Reshaping a nanobody against the UPF0122 protein GXX47_01310

The binder covers two helical stretches of GXX47_01310, a UPF0122 protein from Bacillota, and the short loop between them. This surface mixes leucines and tyrosines with polar and charged side chains.

Target sequence: MIDQTVHMGLLFDFYGQLLTEKQRLFFSLYHQDDLSLGEIAEQYGVTRQAVYDIIQRSQKTLINFEEKLGLIKRHIRQREQLERLQKKLKELADELAQTAASMPWQKQLAEAQALLAELIEEF

Starting nanobody (VHH): DVQLVESGGGLVQPGGSLRLSCAASGDISRFAIMGWYRQAPGKQRELVATITSNGYTDYADSVKGRFTISRDNAKNTVYLQMNSLRPEDTAVYYCNALPRSLRRDGENYWGQGTLVTVSS

Predicted complex (target, then binder):
């Protein structure tokens, strides 16, 4: 509910395909390629103000999508939950290592830890 | 330091097709924008099409629906597929590249140009 400072890159990654073609073009040149408003304006034969207006409208649209859909917030929360699970499995693995009779369980736990690590890396 | 070399120009009848190529001497991912301009005799050079490093394209209204810009990063080449050509498309076509900016060089890179003639 409290608006978090969300980097423009994440907004574009999640919602950029919902922008118009011109909005994606100018937004990516400005935020991802670090071109100035003047460089973009000169290349496309428009004014700096026109470029600025398009980029500002695009930013507002992306922020509004996150306010309504919350996909970034959900993604961050889910990653935090996976990392907490990873920590719990590590703690269990450490406890089992102190028990001589646990060898079969240690192997299964290591496999579970490996799967979780792959999931977090892909996430 | 980057060289751009165009090829594929020539004489074609109205309604015909040509594909222009722009081969770069280096990795084209360093460029924020690559594109094609054209200049007809006695006219100013005009933008035809652009493609960004992320693959976003833009076209002049006069060529939308007939021309397609694309790129092949493995070959460091940008293409302009020109279909349904008209006499008005007759021009020298130039490849252009604008680098990513951490520090503005102020310089676009230009090729030498390739002549396209559409004549009935």
């Amino acid at each position: 509910m409290i608006d978090q400072t969300v980097h423009m890159g994440l907004l574009f990654d999640f919602y950029g395909q919902l922008l118009t073609e011109k909005q994606r073009l100018f937004f990516s040149l400005y935020h991802q390629d670090d071109l100035s408003l003047g460089e973009i304006a000169e290349q496309y034969g428009v004014t700096r103000q026109a470029v600025y207006d398009i980029i500002q409208r695009s930013q507002k649209t992306l922020i509004n999508f996150e306010e309504k859909l919350g996909l970034i917030k959900r993604h961050i929360r889910q990653r935090e939950q996976l990392e907490r699970l990873q920590k719990k499995l590590k703690e269990l693995a450490d406890e089992l290592a102190q028990t001589a009779a646990s060898m079969p369980w240690q192997k299964q736990l290591a496999e579970a830890q490996a799967l979780l690590a792959e999931l977090i890396e892909e996430f | 330091d980057v060289q751009l070399v165009e090829s594929g120009g020539g004489l074609v009848q109205p309604g015909g097709s040509l594909r222009l190529s722009c081969a770069a001497s280096g990795d084209i991912s360093r460029f924020a924008i690559m594109g094609w301009y054209r200049q007809a005799p006695g006219k100013q050079r005009e933008l035809v099409a652009t493609i960004t490093s992320n693959g976003y394209t833009d076209y002049a209204d006069s060529v939308k629906g007939r021309f397609t810009i694309s790129r092949d990063n493995a070959k460091n080449t940008v293409y302009l597929q020109m279909n349904s050509l008209r006499p008005e498309d007759t021009a020298v076509y130039y490849c252009n590249a604008l680098p990513r900016s951490l520090r503005r060089d102020g310089e676009n890179y230009w090729g030498q140009g390739t002549l396209v003639t559409v004549s009935s």

Positions are counted sequentially along each chain, not by an antibody numbering scheme. Every structure and every change in binding described here comes from computation, not measurement. Each mutant is built on the working design, the best so far, and compared with it.

Mutant 1. Carrying N to Q at position 108, in CDR3, the binder is predicted to bind about as well as the starting design. Both amides only graze target Q43, so the extra length appears to matter little. N108 stays.

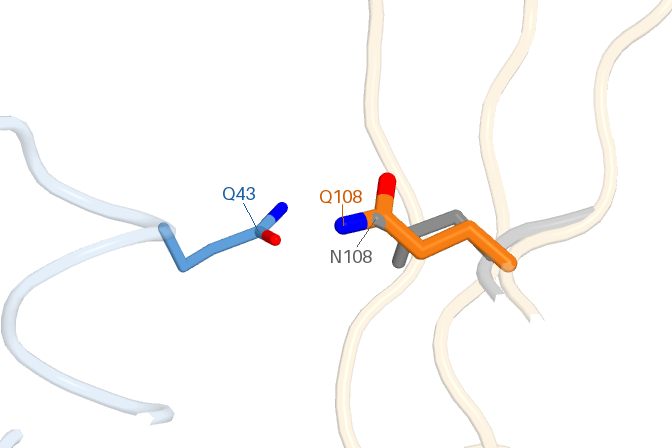
N to Q at position 108 beside target Q43, with the old side chain in gray, the new in orange and the target's residues in blue. Here and below, any dashes link polar atoms that lie close in one sampled model; the text goes by what most predictions agree on, which may be fewer bonds.

Mutant 2. For I to G at position 33, in CDR1, the prediction is a large loss of binding. The binder's I33 nestles against target L29, L35, Q43 and Y44, whereas the mutant has no reliable bound structure. Glycine has no side chain, so it probably leaves this largely hydrophobic patch unfilled. I33 stays.

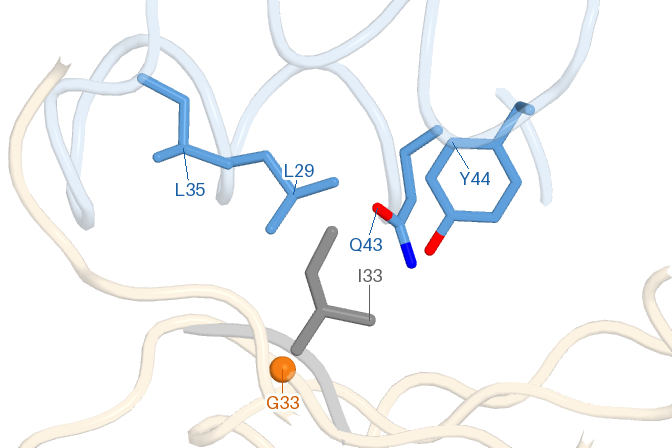
I to G at position 33, laid onto the earlier pose, with target L29, L35, Q43 and Y44.

Mutant 3. When P to E at position 99 is introduced in CDR3, the complex is predicted to be tighter. Either residue merely brushes target L35, and the binder's Y56 loses its packing against target L25, so the contacts do not explain the gain. This mutant becomes the working design.

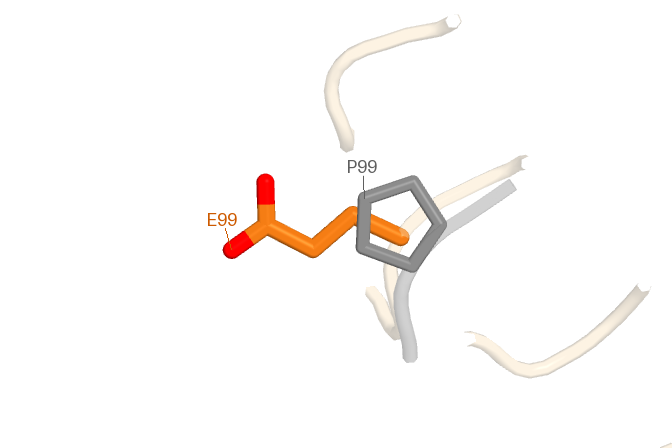
P to E at position 99, with no target residue near enough to be drawn.

Mutant 4. Replace R with V at position 100, in CDR3, and predicted binding declines sharply. Arginine forms a salt bridge with target D33; with valine, the binder cannot be placed with confidence. A short, uncharged side chain is presumably a poor partner for that aspartate. R100 stays.

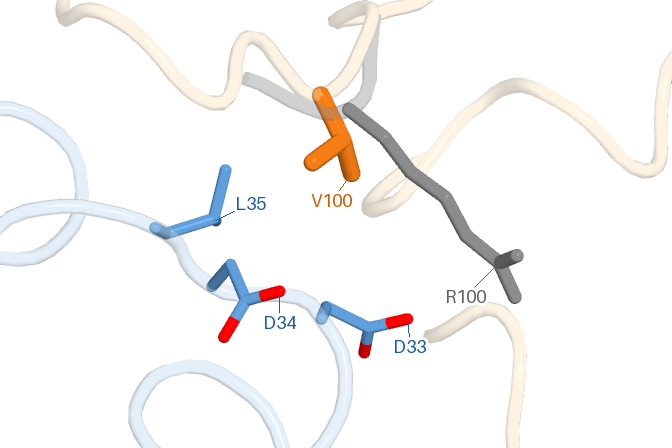
R to V at position 100, laid onto the earlier pose, with target D33, D34 and L35.

Mutant 5. With T to I at position 50 in CDR2, plus L to Y at 98, S to D at 101 and D to W at 105 in CDR3, predicted binding weakens greatly. No dependable complex emerges. Isoleucine lacks the hydroxyl with which T50 hydrogen-bonds to target Y44, and tyrosine adds bulk where L98 meets target L35. The new aspartate would lie near acidic target D34 and E39, and the tryptophan near E39. No single replacement can be blamed, and none is kept.

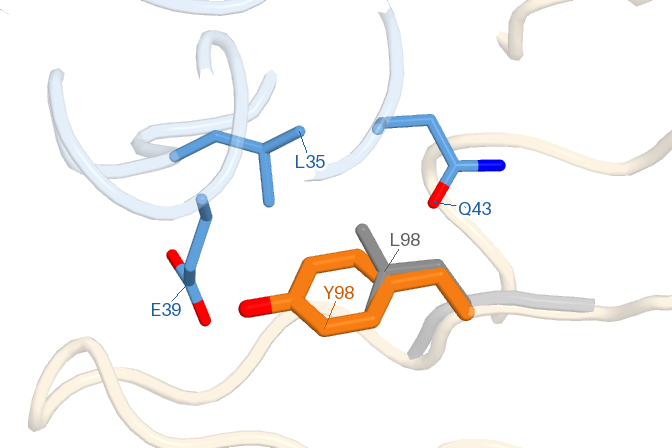
L to Y at position 98, laid onto the earlier pose, with target L35, E39 and Q43.

Mutant 6. Carrying D to E at position 58, in CDR2, the binder is expected to bind worse. Both acids form a salt bridge with target K22 and lie against target L25 and Y44. The contacts leave the loss unexplained, though the longer chain may fit less comfortably. D58 stays.

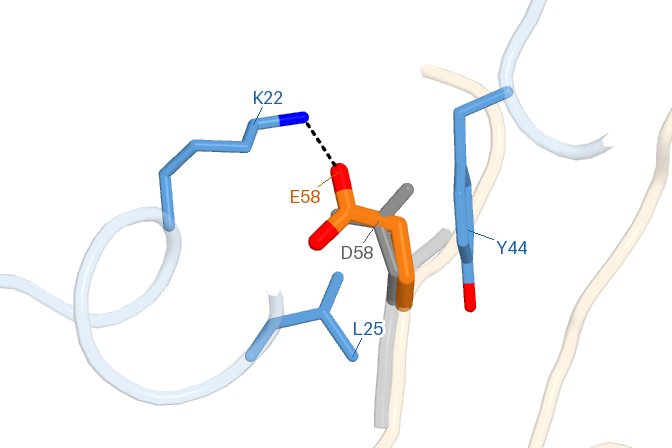
D to E at position 58, with target K22, L25 and Y44.

Mutant 7. For I to E at position 33, Y to N at 56, S to R at 101 and G to R at 106, spread over all three CDRs, the computed result is a large loss. The mutant has no trustworthy pose. Glutamate would bring charge to the hydrophobic patch, and asparagine removes the ring that rests on target F12, R24 and S28. The arginines might suit the nearby acids but could crowd them, especially where the backbone of G106 hydrogen-bonds to target E39. These effects cannot be separated, and the set is dropped.

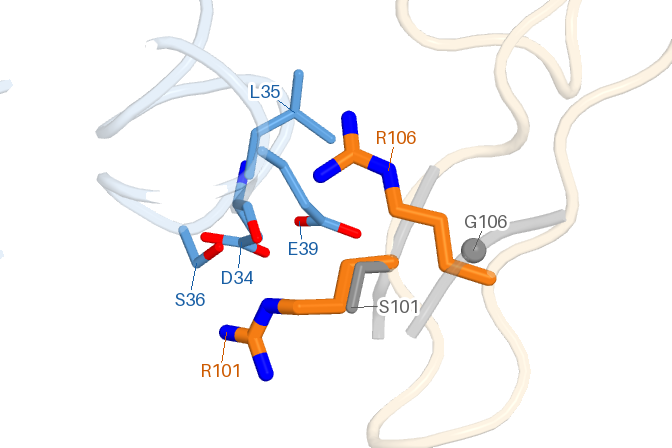
G to R at position 106 and S to R at 101, laid onto the earlier pose, with target D34, L35, S36 and E39.

Mutant 8. When A to I at position 32 and I to Y at 33 in CDR1 join T to K at 50 and T to A at 52 in CDR2, the complex is predicted to be far weaker. Its arrangement is uncertain. The CDR1 replacements add bulk around target L35, lysine displaces the threonine bonded to target Y44, and alanine shortens the side chain touching target L29. Disrupted packing is a plausible cause, but its source is unresolved. None is kept.

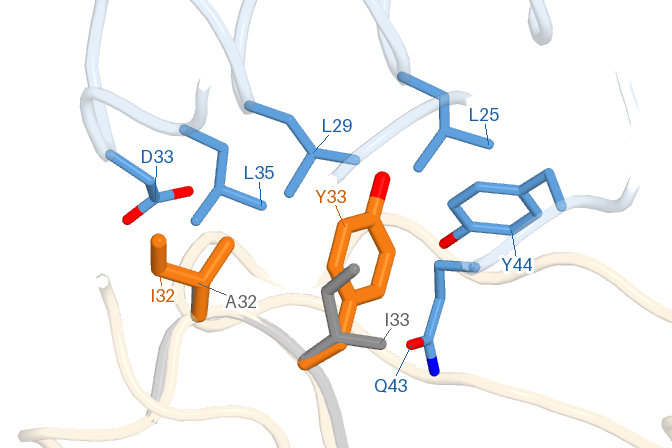
I to Y at position 33 and A to I at 32, laid onto the earlier pose, with target L25, L29, D33, L35, Q43 and Y44.

Mutant 9. Replace L with D at position 102, in CDR3, and predicted binding improves. Leucine makes no lasting contact, and aspartate sits near target D34, a pairing of like charges that should repel. Its neighbors gain, however: binder S101 hydrogen-bonds to target E39, and binder R103 packs against target Y30 and hydrogen-bonds to its backbone. Trading leucine for a polar residue may let the loop settle more closely. This becomes the working design.

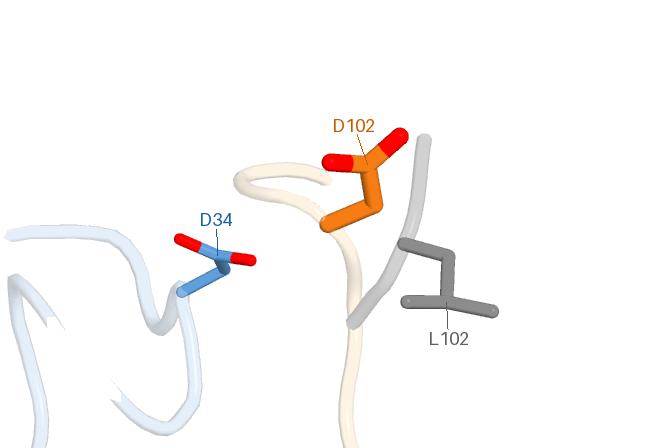
L to D at position 102, with target D34.

Mutant 10. With A to Y at position 32, in CDR1, modelled binding weakens severely. Alanine fits against target D33 and L35, while the tyrosine mutant finds no convincing pose. There is probably too little room for a ring. The binder keeps A32.

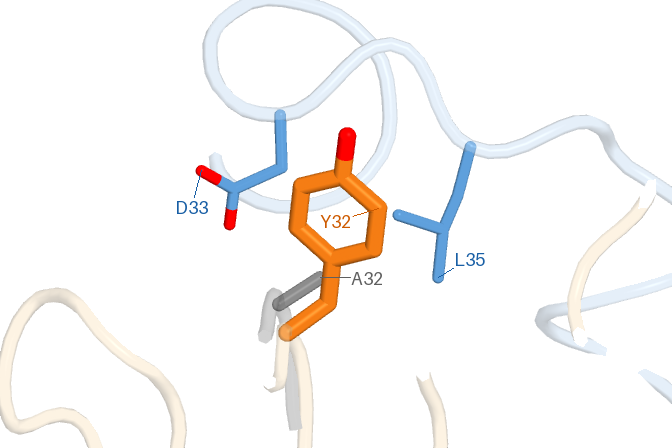
A to Y at position 32, with target D33 and L35.

Mutant 11. Carrying R to H at position 103, in CDR3, the binder is predicted to bind worse. Arginine forms a salt bridge with target D34, packs against it and Y30, and hydrogen-bonds to the target backbone at Y30 and L35. Histidine holds no steady contact, and even the bond between this position's backbone and that of D34 goes. Being shorter and mostly neutral, it likely cannot anchor the loop. R103 stays.

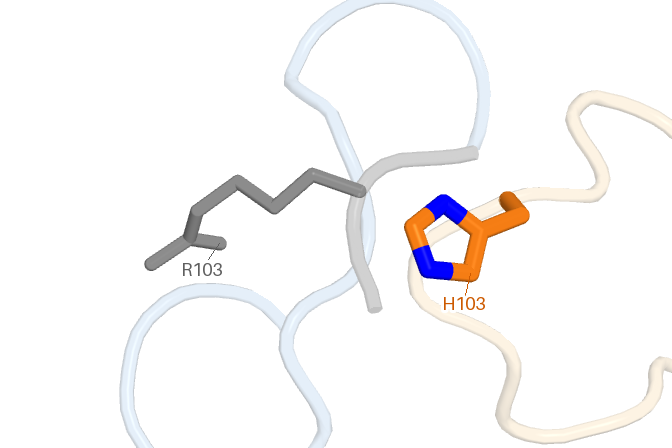
R to H at position 103, with the old binder laid onto the new pose and no target residue near enough to be drawn.

Mutant 12. For I to L at position 33, Y to L at 56, L to R at 98 and E back to P at 99, the prediction is a gain. Binder L33 still meets target L29, L35 and Q43, though not Y44. Binder L56 trades target F12, R24 and S28 for L25, and P99 only skims target L35. Binder R98 leaves target L35 to lie along E39, form a salt bridge with E42 and hydrogen-bond to Q43. Binder Y37 and T50 also gain contacts with target Q43, while R103 loses its bond to the backbone of target L35. Arginine suits this acidic helix, but the credit belongs to the whole set, which enters the working design.

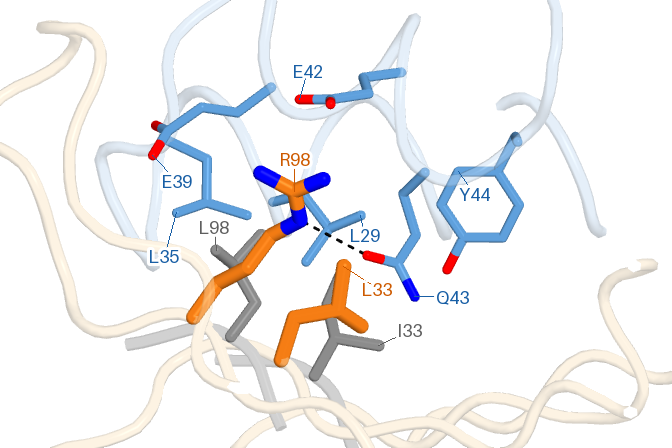
I to L at position 33 and L to R at 98, with target L29, L35, E39, E42, Q43 and Y44.

Mutant 13. When R to K at position 100 is introduced, the modelled complex is about as tight as before. Lysine still rests against target D33 but lacks the salt bridge. Taken with the valine result, this suggests that a long, positive side chain matters more than the bridge itself. R100 stays.

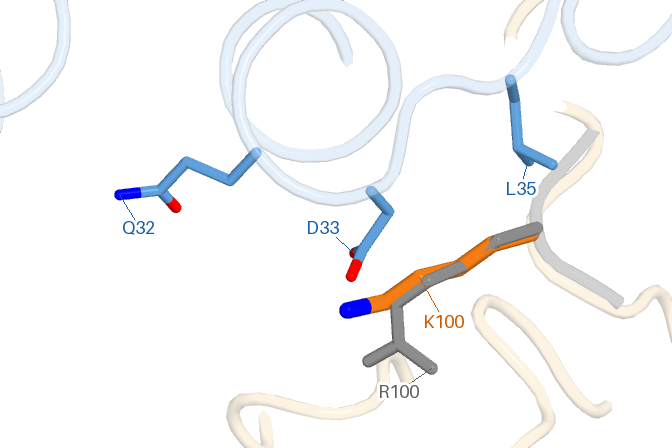
R to K at position 100, with target Q32, D33 and L35.

Mutant 14. Replace N with I at position 96, R with Y at 98, D with H at 102 and D with K at 105, all in CDR3, and expected binding drops steeply. No bound structure can be trusted. The side chains that bond to target Q43 (N96 and R98), E42 (R98) and S36 (D105) all change at once, and histidine replaces the acid near target D34. Losing so much polar pairing may be responsible, but no one replacement is isolated. The set is dropped.

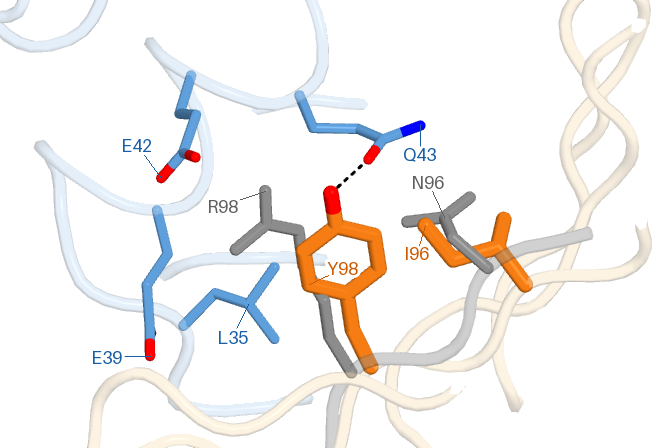
R to Y at position 98 and N to I at 96, with target L35, E39, E42 and Q43.

Mutant 15. With D to H at position 102 alone, predicted binding holds roughly steady. The like-charge pairing with target D34 disappears and the backbone hydrogen bond to it remains, while binder R103 loses its packing against target L35. Negative charge thus seems unnecessary here, and this replacement alone does not account for the previous result. D102 stays.

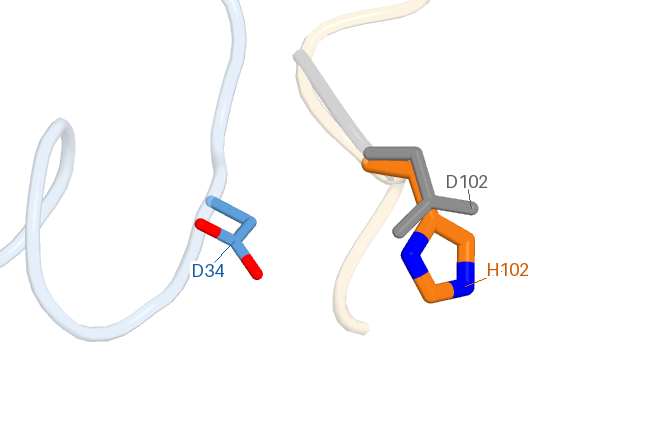
D to H at position 102, with target D34.

Mutant 16. Carrying N to A at position 96, in CDR3, the binder is predicted to bind worse. Asparagine hydrogen-bonds to target Q43, whereas alanine makes no sustained contact. Binder Y37 also lets go of target Q43, and binder L33 of target L35. Binder R98 gains contacts with target L35 and E39, and R103 with target S36, apparently without making up the loss. The amide probably steadies the arrangement around Q43. N96 stays.

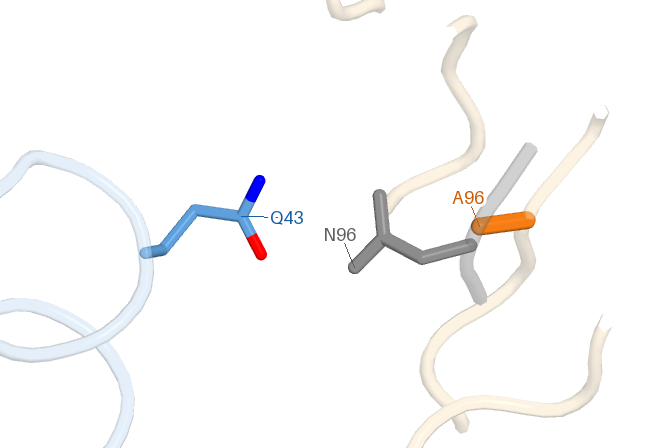
N to A at position 96, with target Q43.

The best design is mutant 12. It differs from the start by I to L at position 33, Y to L at 56, L to R at 98 and L to D at 102. It is predicted to bind far better than the start, with moderate confidence in the modelled interface.

Final sequence: DVQLVESGGGLVQPGGSLRLSCAASGDISRFALMGWYRQAPGKQRELVATITSNGLTDYADSVKGRFTISRDNAKNTVYLQMNSLRPEDTAVYYCNARPRSDRRDGENYWGQGTLVTVSS

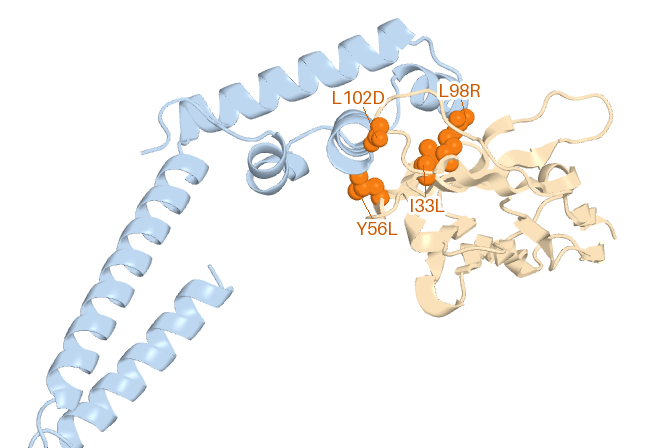
The final complex, with the target in pale blue, the binder in pale orange and the side chains that differ from the start as orange spheres.

Against this target, the predictions favor a snug hydrophobic center with polar partners around it. The center needs a small residue at binder position 32 and isoleucine or leucine at 33, covering target L29 and L35. Target Q43 and Y44 take hydrogen bonds from binder N96 and T50, and aspartate is preferred to glutamate at binder position 58.

For the acidic part of the target, the predictions favor long, positive side chains: arginine or lysine at binder position 100 for target D33, and arginine at 103 for target D34 and Y30. Arginine at 98, facing target E42, and leucine at 56, on target L25, are supported only as part of a combination. Position 102 accepts aspartate or histidine. The replacements to avoid are those that put a ring at binder position 32, empty position 33, shorten the side chain at 100 or 103 as valine and histidine do, or remove the amide at 96.